The binder covered a stretch of arsenate reductase from Acidobacteriota made up of beta strands, the loops around them and neighboring helices. It was a surface of mixed character, with exposed backbone and hydrophobic side chains bordered by charged ones. The binder itself was a miniprotein of 64 residues.

The target sequence, possibly just one domain of the enzyme: MLREKGAEFEEVDLNRGLSVEELDRLIGKRDYKLFLNSRNELYRERHMGEHPPSREEALRLMSENPNLIKRPILVKGREIVLGFDETAMTGLV

The starting binder: SLIIINTLYETIPLSDSETLSIFPFFDDNDDRDKYLGAIVNRETGEVKLIFADSLDELFAKVRQ

Predicted starting complex, target first:
């Protein structure tokens, strides 16, 4: 969105959600379970902490239910901060 | 480049070179909603993060 000379910044609005392909690229080789929002109602109803879905099912569920995606997420290069962590987030910028 | 993935509330121009993007989030430690602001300077590429408990506080910090 804001790709200007000297500024390299992108905002991804979770109100629109993410596709399975976008989630696949975002997660990459990382543990997909870290991207699941454990405070989300669907997560709790299905006891995903004890019985995590497969990677394929998790990506589909997150795409269909954006609130299942842990937020905020900051990405810079290969570094990522999942959820609110002011120190980690500030250190990334 | 920095990518922020969150619920976007609003993007506001601050000047010819700076914009403010506002993201609400839930702080599990305080069990309440809060705000993240990202001020991007498109001429320098600099990004500054601001954390606030309310929109009023967020805008007050932007002016600092």
């Amino acid at each position: 969105m804001l790709r200007e000379k000297g500024a390299e910044f992108e905002e991804v609005d979770l109100n629109r959600g993410l596709s399975v392909e976008e989630l696949d690229r975002l997660i990459g080789k990382r543990d997909y379970k870290l991207f699941l929002n454990s405070r989300n109602e669907l997560y709790r109803e299905r006891h995903m902490g004890e019985h995590p879905p497969s990677r394929e099912e998790a990506l589909r569920l997150m795409s269909e239910n954006p609130n299942l995606i842990k937020r905020p997420i900051l990405v810079k290069g290969r570094e990522i901060v999942l959820g609110f962590d002011e120190t980690a987030m500030t250190g990334l910028v | 480049s920095l990518i922020i993935i969150n619920t976007l509330y609003e993007t506001i121009p601050l000047s010819d070179s700076e914009t403010l993007s506002i993201f609400p989030f839930f702080d599990d430690n305080d069990d309440r909603d809060k705000y993240l602001g990202a001020i991007v300077n498109r001429e320098t590429g600099e990004v500054k993060l601001i954390f606030a408990d309310s929109l009023d506080e967020l805008f007050a910090k932007v002016r600092q």

In the starting model, the binder's first strand lay between two target strands, hydrogen bonding through its backbone to Glu8, Glu10, Val12 and Leu14 on one side and Ile73 and Val75 on the other. The rest of the binder's sheet covered target residues including Phe9, Phe84, Met89 and Val93. Every structure here, and every gain or loss in binding, was computed rather than measured. Each design was made from the running best and compared with it.

The first design carried Ile3Glu, in the binder's first strand, where the isoleucine had formed a backbone hydrogen bond with target Val75. In the prediction, this appeared to improve binding greatly. The glutamate kept that bond, and binder Ser21 gained packing on target Glu11, although a few contacts elsewhere were lost. The new charge also sat close to the like charge of target Glu10, so the contacts did not explain the gain. Ile3Glu was carried forward.

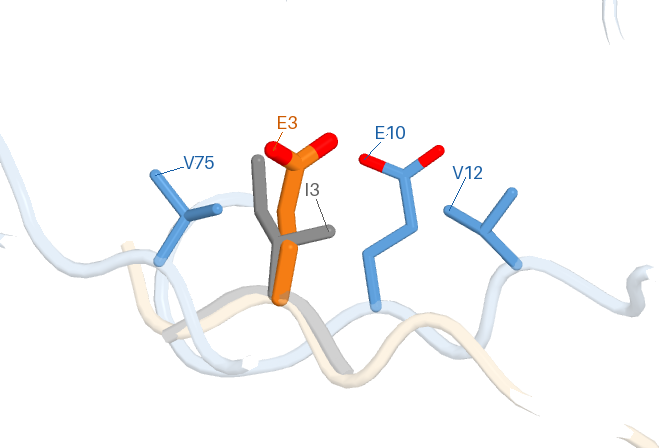
Ile3Glu beside target Glu10, Val12 and Val75, with the old side chain in gray, the new one in orange and target residues in blue. Here and below, any dashes link polar atoms that lie close in one sampled model; the text goes by what most predictions agree on, which may be fewer bonds.

Next came Leu2Phe/Phe25Ile. Leu2, in the first strand, had rested against target Phe9 and Val93, and Phe25, in the third, against Pro72 and Phe84. This binder was expected to bind less avidly than the running best. Phe2 additionally reached target Leu74, Lys76 and Leu92, while Ile25 kept the same partners. Touching more residues evidently did not guarantee a better fit, though neither mutation could be blamed individually.

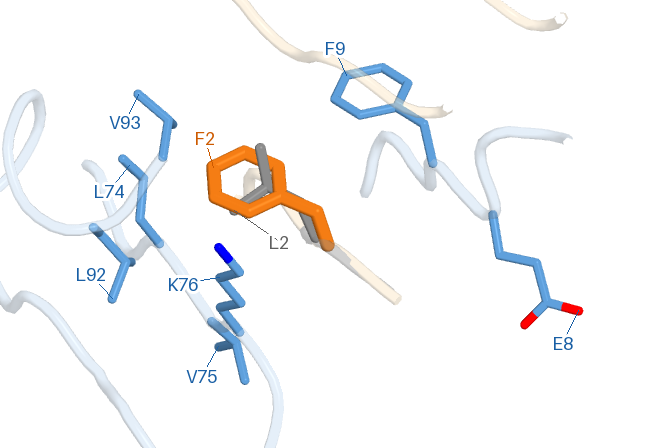
Leu2Phe among target Glu8, Phe9, Leu74, Val75, Lys76, Leu92 and Val93.

Leu49Thr/Phe51Leu altered the fifth strand, where Leu49 had met target Met89 and Val93, and Phe51 had met Phe84, Glu86 and Met89. Following these mutations, predicted binding was sharply reduced, and the binder could no longer be placed reliably. Shrinking both side chains, and making one polar, probably removed too much hydrophobic cover from this patch.

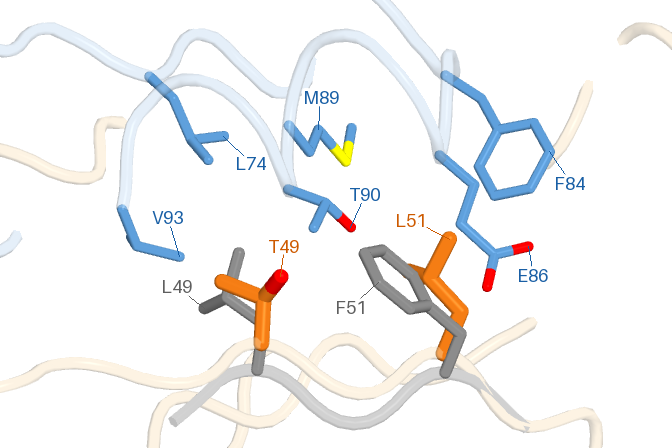
Leu49Thr/Phe51Leu with target Leu74, Phe84, Glu86, Met89, Thr90 and Val93.

Val40Ile added a carbon to a fourth-strand residue that leaned on target Phe9. It appeared to impair modelled binding severely. The isoleucine still touched Phe9, but binder Thr11 lost its hydrogen bond to target Glu11, and Ser21 and Asp28 lost packing on the target. Perhaps the space was already full, and the extra bulk shifted the sheet.

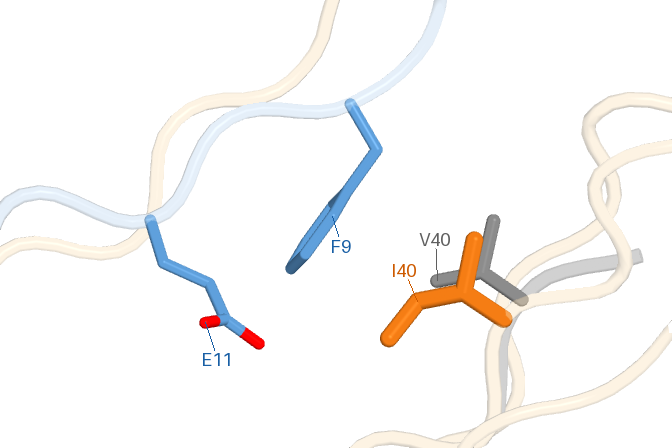
Val40Ile next to target Phe9 and Glu11.

Asn6Ile changed the end of the first strand, where the asparagine had paired with the backbone of target Val12 and Leu14 and touched Pro72. The resulting binder was predicted to bind far less avidly than the running best. No dependable arrangement of the complex emerged. A branched, nonpolar side chain may have been hard to accommodate where the strand gave way to a loop.

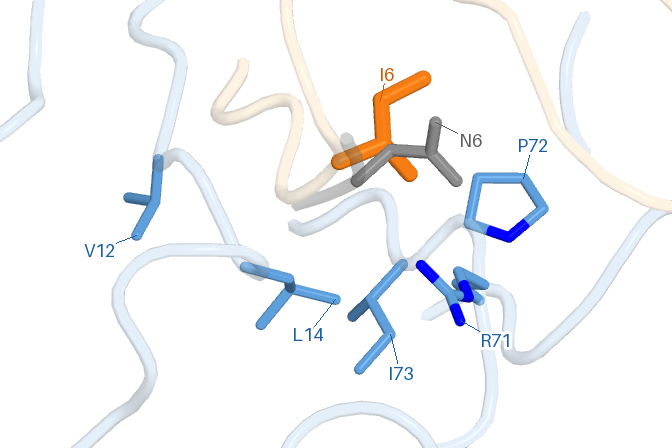
Asn6Ile with target Val12, Leu14, Arg71, Pro72 and Ile73.

Ser1Leu/Leu2Met reworked the binder's N-terminus. Ser1 had only grazed the target around Glu8 and Lys76, while Leu2 had paired with the backbone of Glu8 and Glu10 and packed against Phe9 and Val93. Computed binding fell steeply. Both new residues touched more of the target, Leu1 settling on Glu8, Phe9 and Glu10 and Met2 adding Leu74 and Lys76. Binder Thr11 lost its hydrogen bond to target Glu11, but the cause of so large a drop was unclear.

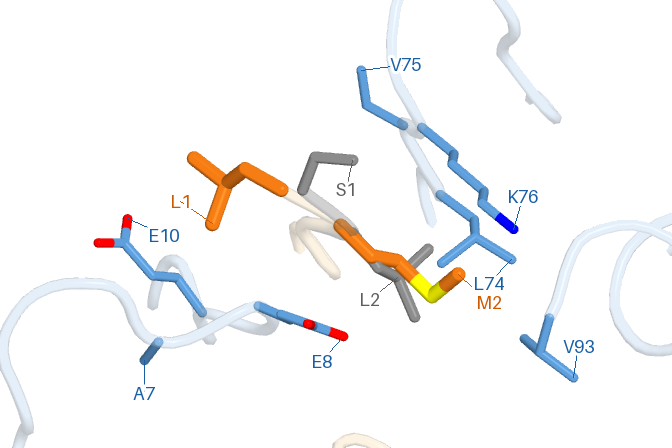
Ser1Leu/Leu2Met near target Ala7, Glu8, Glu10, Leu74, Val75, Lys76 and Val93.

Ser1Glu changed that lightly engaged serine alone. In the model, it appeared to weaken binding considerably. The glutamate only brushed target Glu8, Val75, Lys76 and Gly77, and formed no salt bridge. Another negative charge near the target's acidic strand may have been unwelcome, though the contacts showed no clear penalty.

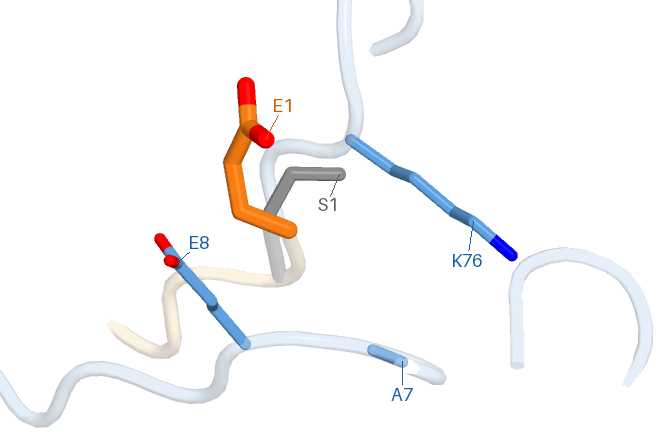
Ser1Glu near target Ala7, Glu8 and Lys76.

Val47Ile enlarged a fifth-strand residue that had packed on target Phe9. This binder was expected to bind more avidly than the running best. The isoleucine kept Phe9 and also reached target Val93, while binder Leu2 gained contact with Leu74 and Leu92. The same added carbon tried at position 40 seemed here to find room, filling out a hydrophobic cluster. Val47Ile was kept.

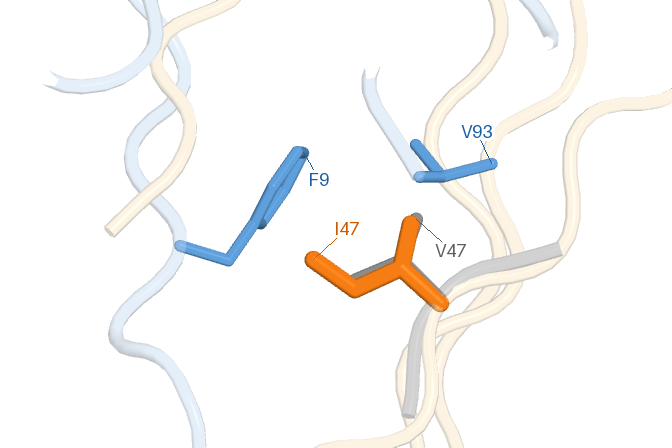
Val47Ile with target Phe9 and Val93.

In Glu3Ala/Leu36Arg, the first mutation replaced the glutamate that bonded to the backbone of target Val75 and lay near Glu10. The second replaced a fourth-strand leucine just within reach of target Leu74 and Met89. Predicted binding was greatly reduced, and the model gave no trustworthy placement. Alanine is a poor strand former, and arginine would have brought charge to a nonpolar patch, so either could have been responsible.

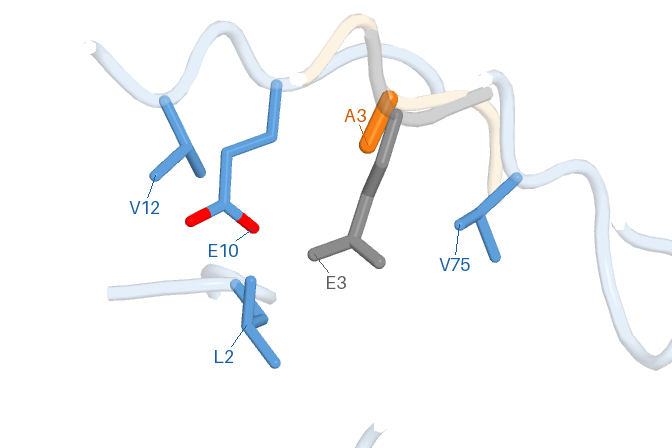
Glu3Ala with target Leu2, Glu10, Val12 and Val75.

Ile4Val/Thr7Asn followed. Ile4 had packed on target Phe9 and Leu74 while pairing with the backbone of Glu10 and Val12, and Thr7, in the adjoining loop, had hydrogen bonded to Arg71. Together the mutations appeared to improve predicted binding. Val4 preserved the isoleucine's contacts. Asn7 hydrogen bonded to both target Arg71 and Asn15, and binder Leu8 regained a backbone bond to Asn15. The richer polar network was a plausible reason, but neither mutation was tried alone. Both were carried forward.

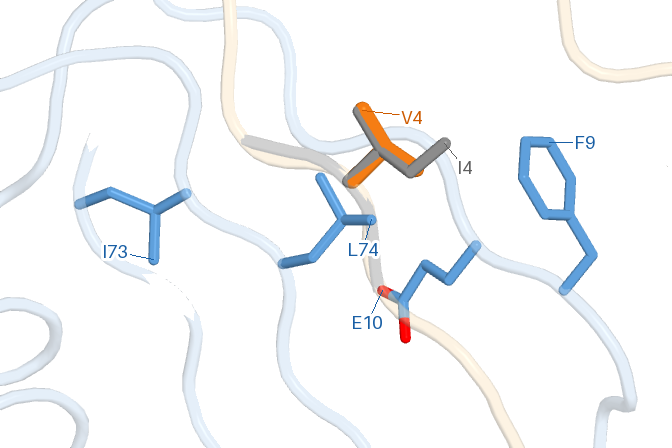
Ile4Val among target Phe9, Glu10, Ile73 and Leu74.

Asn6Ser/Asn7Asp replaced both Asn6, with its backbone bonds to target Val12 and Leu14, and Asn7, with its bonds to Asn15 and Arg71. The binder was predicted to bind about as avidly as the running best, which stayed in place. Ser6 kept the backbone pairing and the contact with target Pro72, while Asp7 traded the hydrogen bonds for a salt bridge to Arg71. Serine, small and polar, apparently fitted where isoleucine had not.

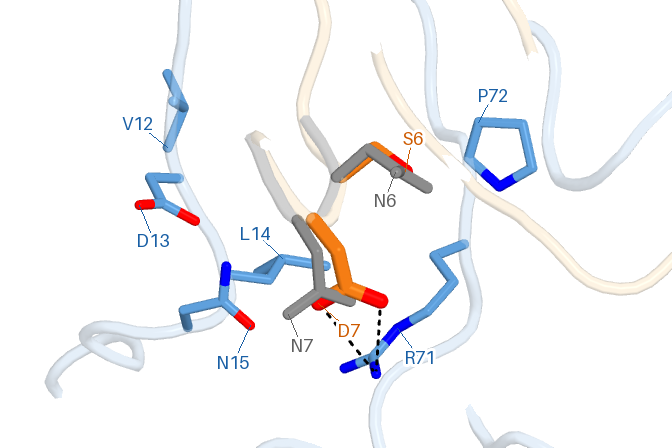
Asn6Ser/Asn7Asp beside target Val12, Asp13, Leu14, Asn15, Arg71 and Pro72.

Asp31Thr/Gly45Ala involved two peripheral residues, Asp31 in the fourth strand just skimming target Arg39 and Gly45 in the fifth just skimming Glu8. Following these mutations, computed binding was much reduced. Ala45 packed on Glu8, Thr31 made no lasting contact, and binder Asp28 exchanged its salt bridge with Arg39 for a backbone hydrogen bond. The lost charge pairing may have mattered, as may the loss of a glycine's backbone freedom.

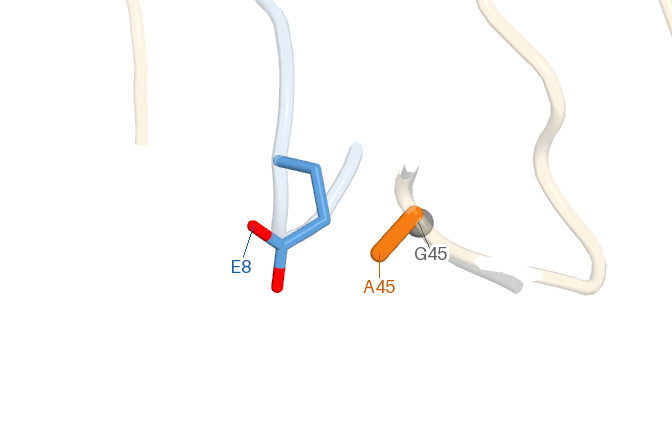
Gly45Ala next to target Glu8.

Leu8Ile changed a loop residue that had lain against target Glu11 and Asp13 and bonded through its backbone to Asp13 and Asn15. It appeared to have essentially no effect on predicted binding and was not adopted. The packing survived, but those hydrogen bonds disappeared, as did those of binder Asn7. That cast some doubt on how much the loop's polar network contributed.

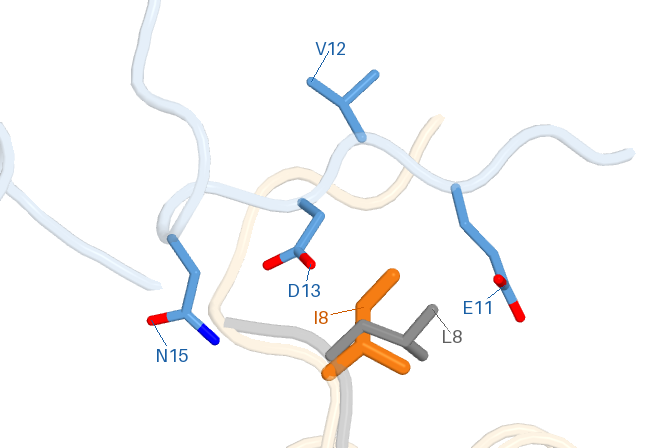
Leu8Ile with target Glu11, Val12, Asp13 and Asn15.

Phe51Tyr added a hydroxyl to the ring that covered target Phe84, Glu86 and Met89. This binder was expected to bind roughly as well as the running best, and did not replace it. The tyrosine stayed on Phe84 and Glu86 and hydrogen bonded to target Thr90, but left Met89, which binder Leu36 now touched. The polar gain and the altered packing may have balanced out.

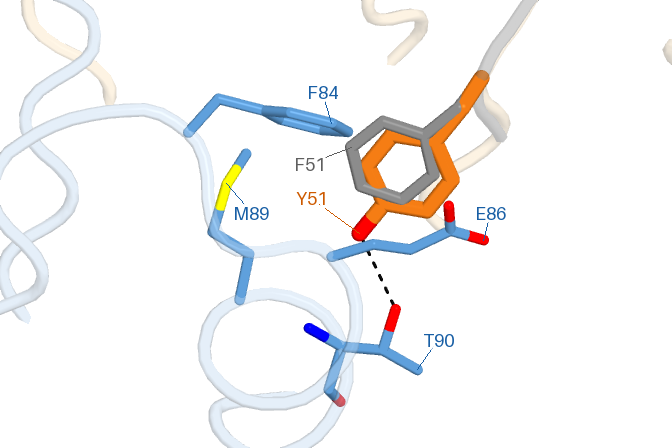
Phe51Tyr against target Phe84, Glu86, Met89 and Thr90.

Phe25His swapped the third-strand ring that sat on target Pro72 and Phe84. Modelled binding was reduced. The histidine kept Phe84 but touched Arg71 instead of Pro72. Binder Asp27 gained a salt bridge to target Arg39, while Phe26 lost contact with that arginine and Ser21 and Phe23 came off target Phe9. A smaller, more polar ring probably seated the strand less well.

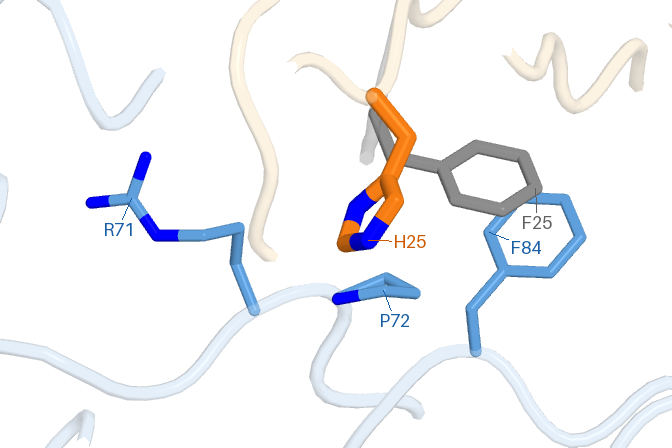
Phe25His with target Arg71, Pro72 and Phe84.

Phe51Gln put a flexible amide in place of the ring on target Phe84, Glu86 and Met89. In the prediction, this appeared to impair binding. Of those partners, the glutamine retained only Phe84. Set beside the tyrosine result, this suggested that the site tolerated a polar group provided the broad aromatic face remained.

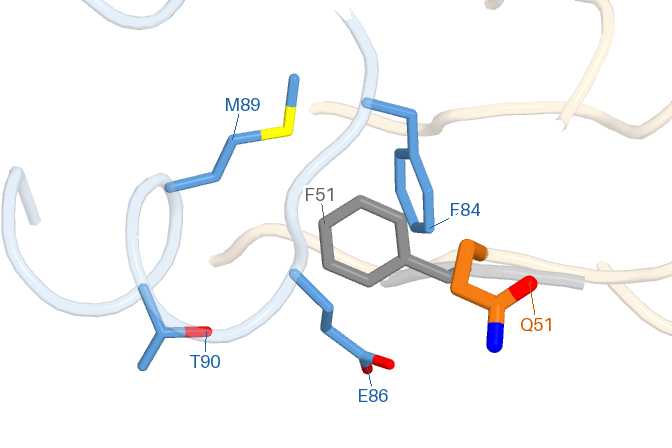
Phe51Gln near target Phe84, Glu86, Met89 and Thr90.

Ser1Met returned to the N-terminus, where the serine by now hydrogen bonded to the backbone of target Ala7 and packed on Ala7 and Glu8. The binder was predicted to bind about as avidly as the running best, so the serine stayed. Methionine gave up that bond but lay against target Arg3, Glu8 and Phe9, and binder Arg42 gained a backbone bond to target Gly6. These exchanges seemed to roughly cancel.

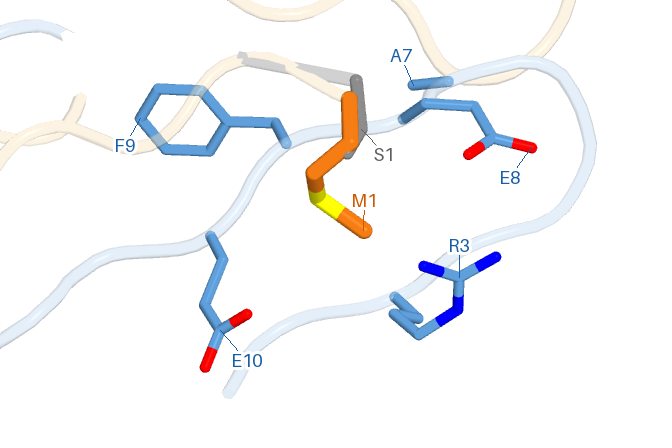
Ser1Met beside target Arg3, Ala7, Glu8, Phe9 and Glu10.

Asn7Asp was then made alone, replacing the amide that bonded to target Asn15 and Arg71. Computed binding was essentially unaltered, and the mutation was not kept. The aspartate again formed a salt bridge with Arg71, but it lost the bond to Asn15 and sat near negatively charged target Asp13, which likely offset the attraction.

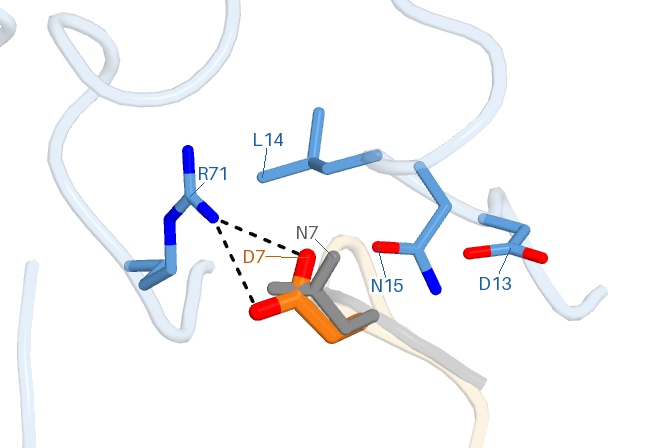
Asn7Asp among target Asp13, Leu14, Asn15 and Arg71.

Asn6Gln lengthened the residue that paired with target Val12 and Leu14 and touched Pro72. It appeared to impair predicted binding. The glutamine held those contacts and extended to target Arg71, while binder Phe26 lost its packing on Arg39. With serine tolerated and isoleucine not, the position seemed to need a side chain that was short as well as polar.

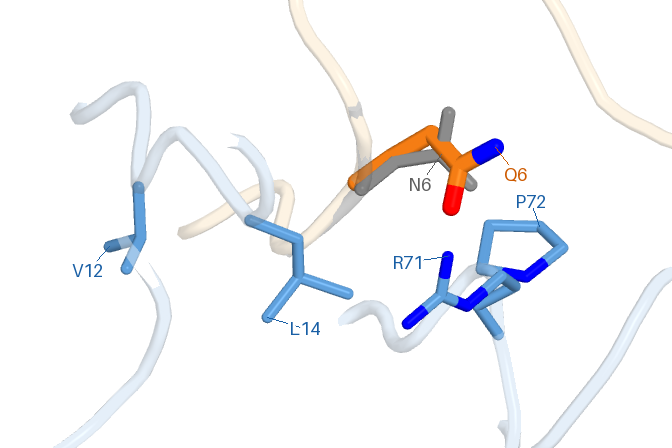
Asn6Gln with target Val12, Leu14, Arg71 and Pro72.

The best design overall combined Ile3Glu/Ile4Val/Thr7Asn/Val47Ile. It was predicted to bind far better than the starting binder, with a confidently modelled interface.

Its sequence: SLEVINNLYETIPLSDSETLSIFPFFDDNDDRDKYLGAIVNRETGEIKLIFADSLDELFAKVRQ

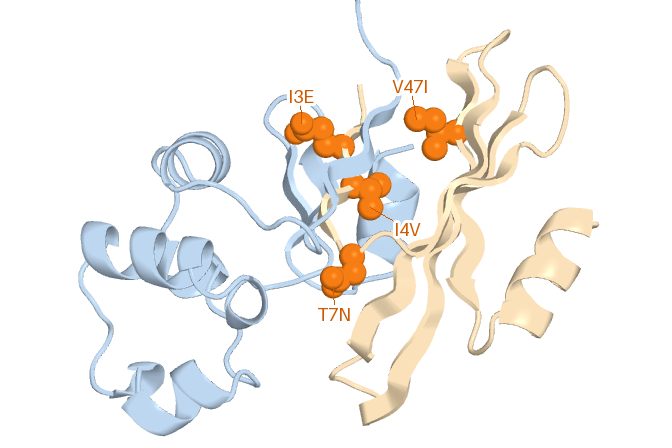
The whole final complex, with the target in pale blue, the binder in pale orange and side chains that differ from the start as orange spheres.

For this target, the predictions favored a binder whose residues 2 to 6 formed a strand paired with the target's backbone on both sides. Along it, the preferred binder side chains were leucine at 2, glutamate at 3 (for reasons the contacts left open) and something short and polar at 6. Valine at 4 came paired with asparagine at 7, where aspartate served equally well facing target Arg71.

The predictions also favored closely fitted hydrophobic cover. Binder Val40 and Ile47 suited target Phe9, with Ile47 and Leu49 reaching Val93. Phenylalanine at binder position 25 suited target Pro72 and Phe84, and phenylalanine or tyrosine at 51 suited the patch around Phe84 and Met89. At the rim, the best model kept binder Thr11 bonded to target Glu11 and Asp28 paired with Arg39. The changes to avoid, by these predictions, were glutamate at binder position 1, extra bulk at 6 or 40, and smaller or more polar replacements for the benzene rings at 25 and 51, short of tyrosine's added hydroxyl at 51. Added contacts alone were a poor guide to predicted binding.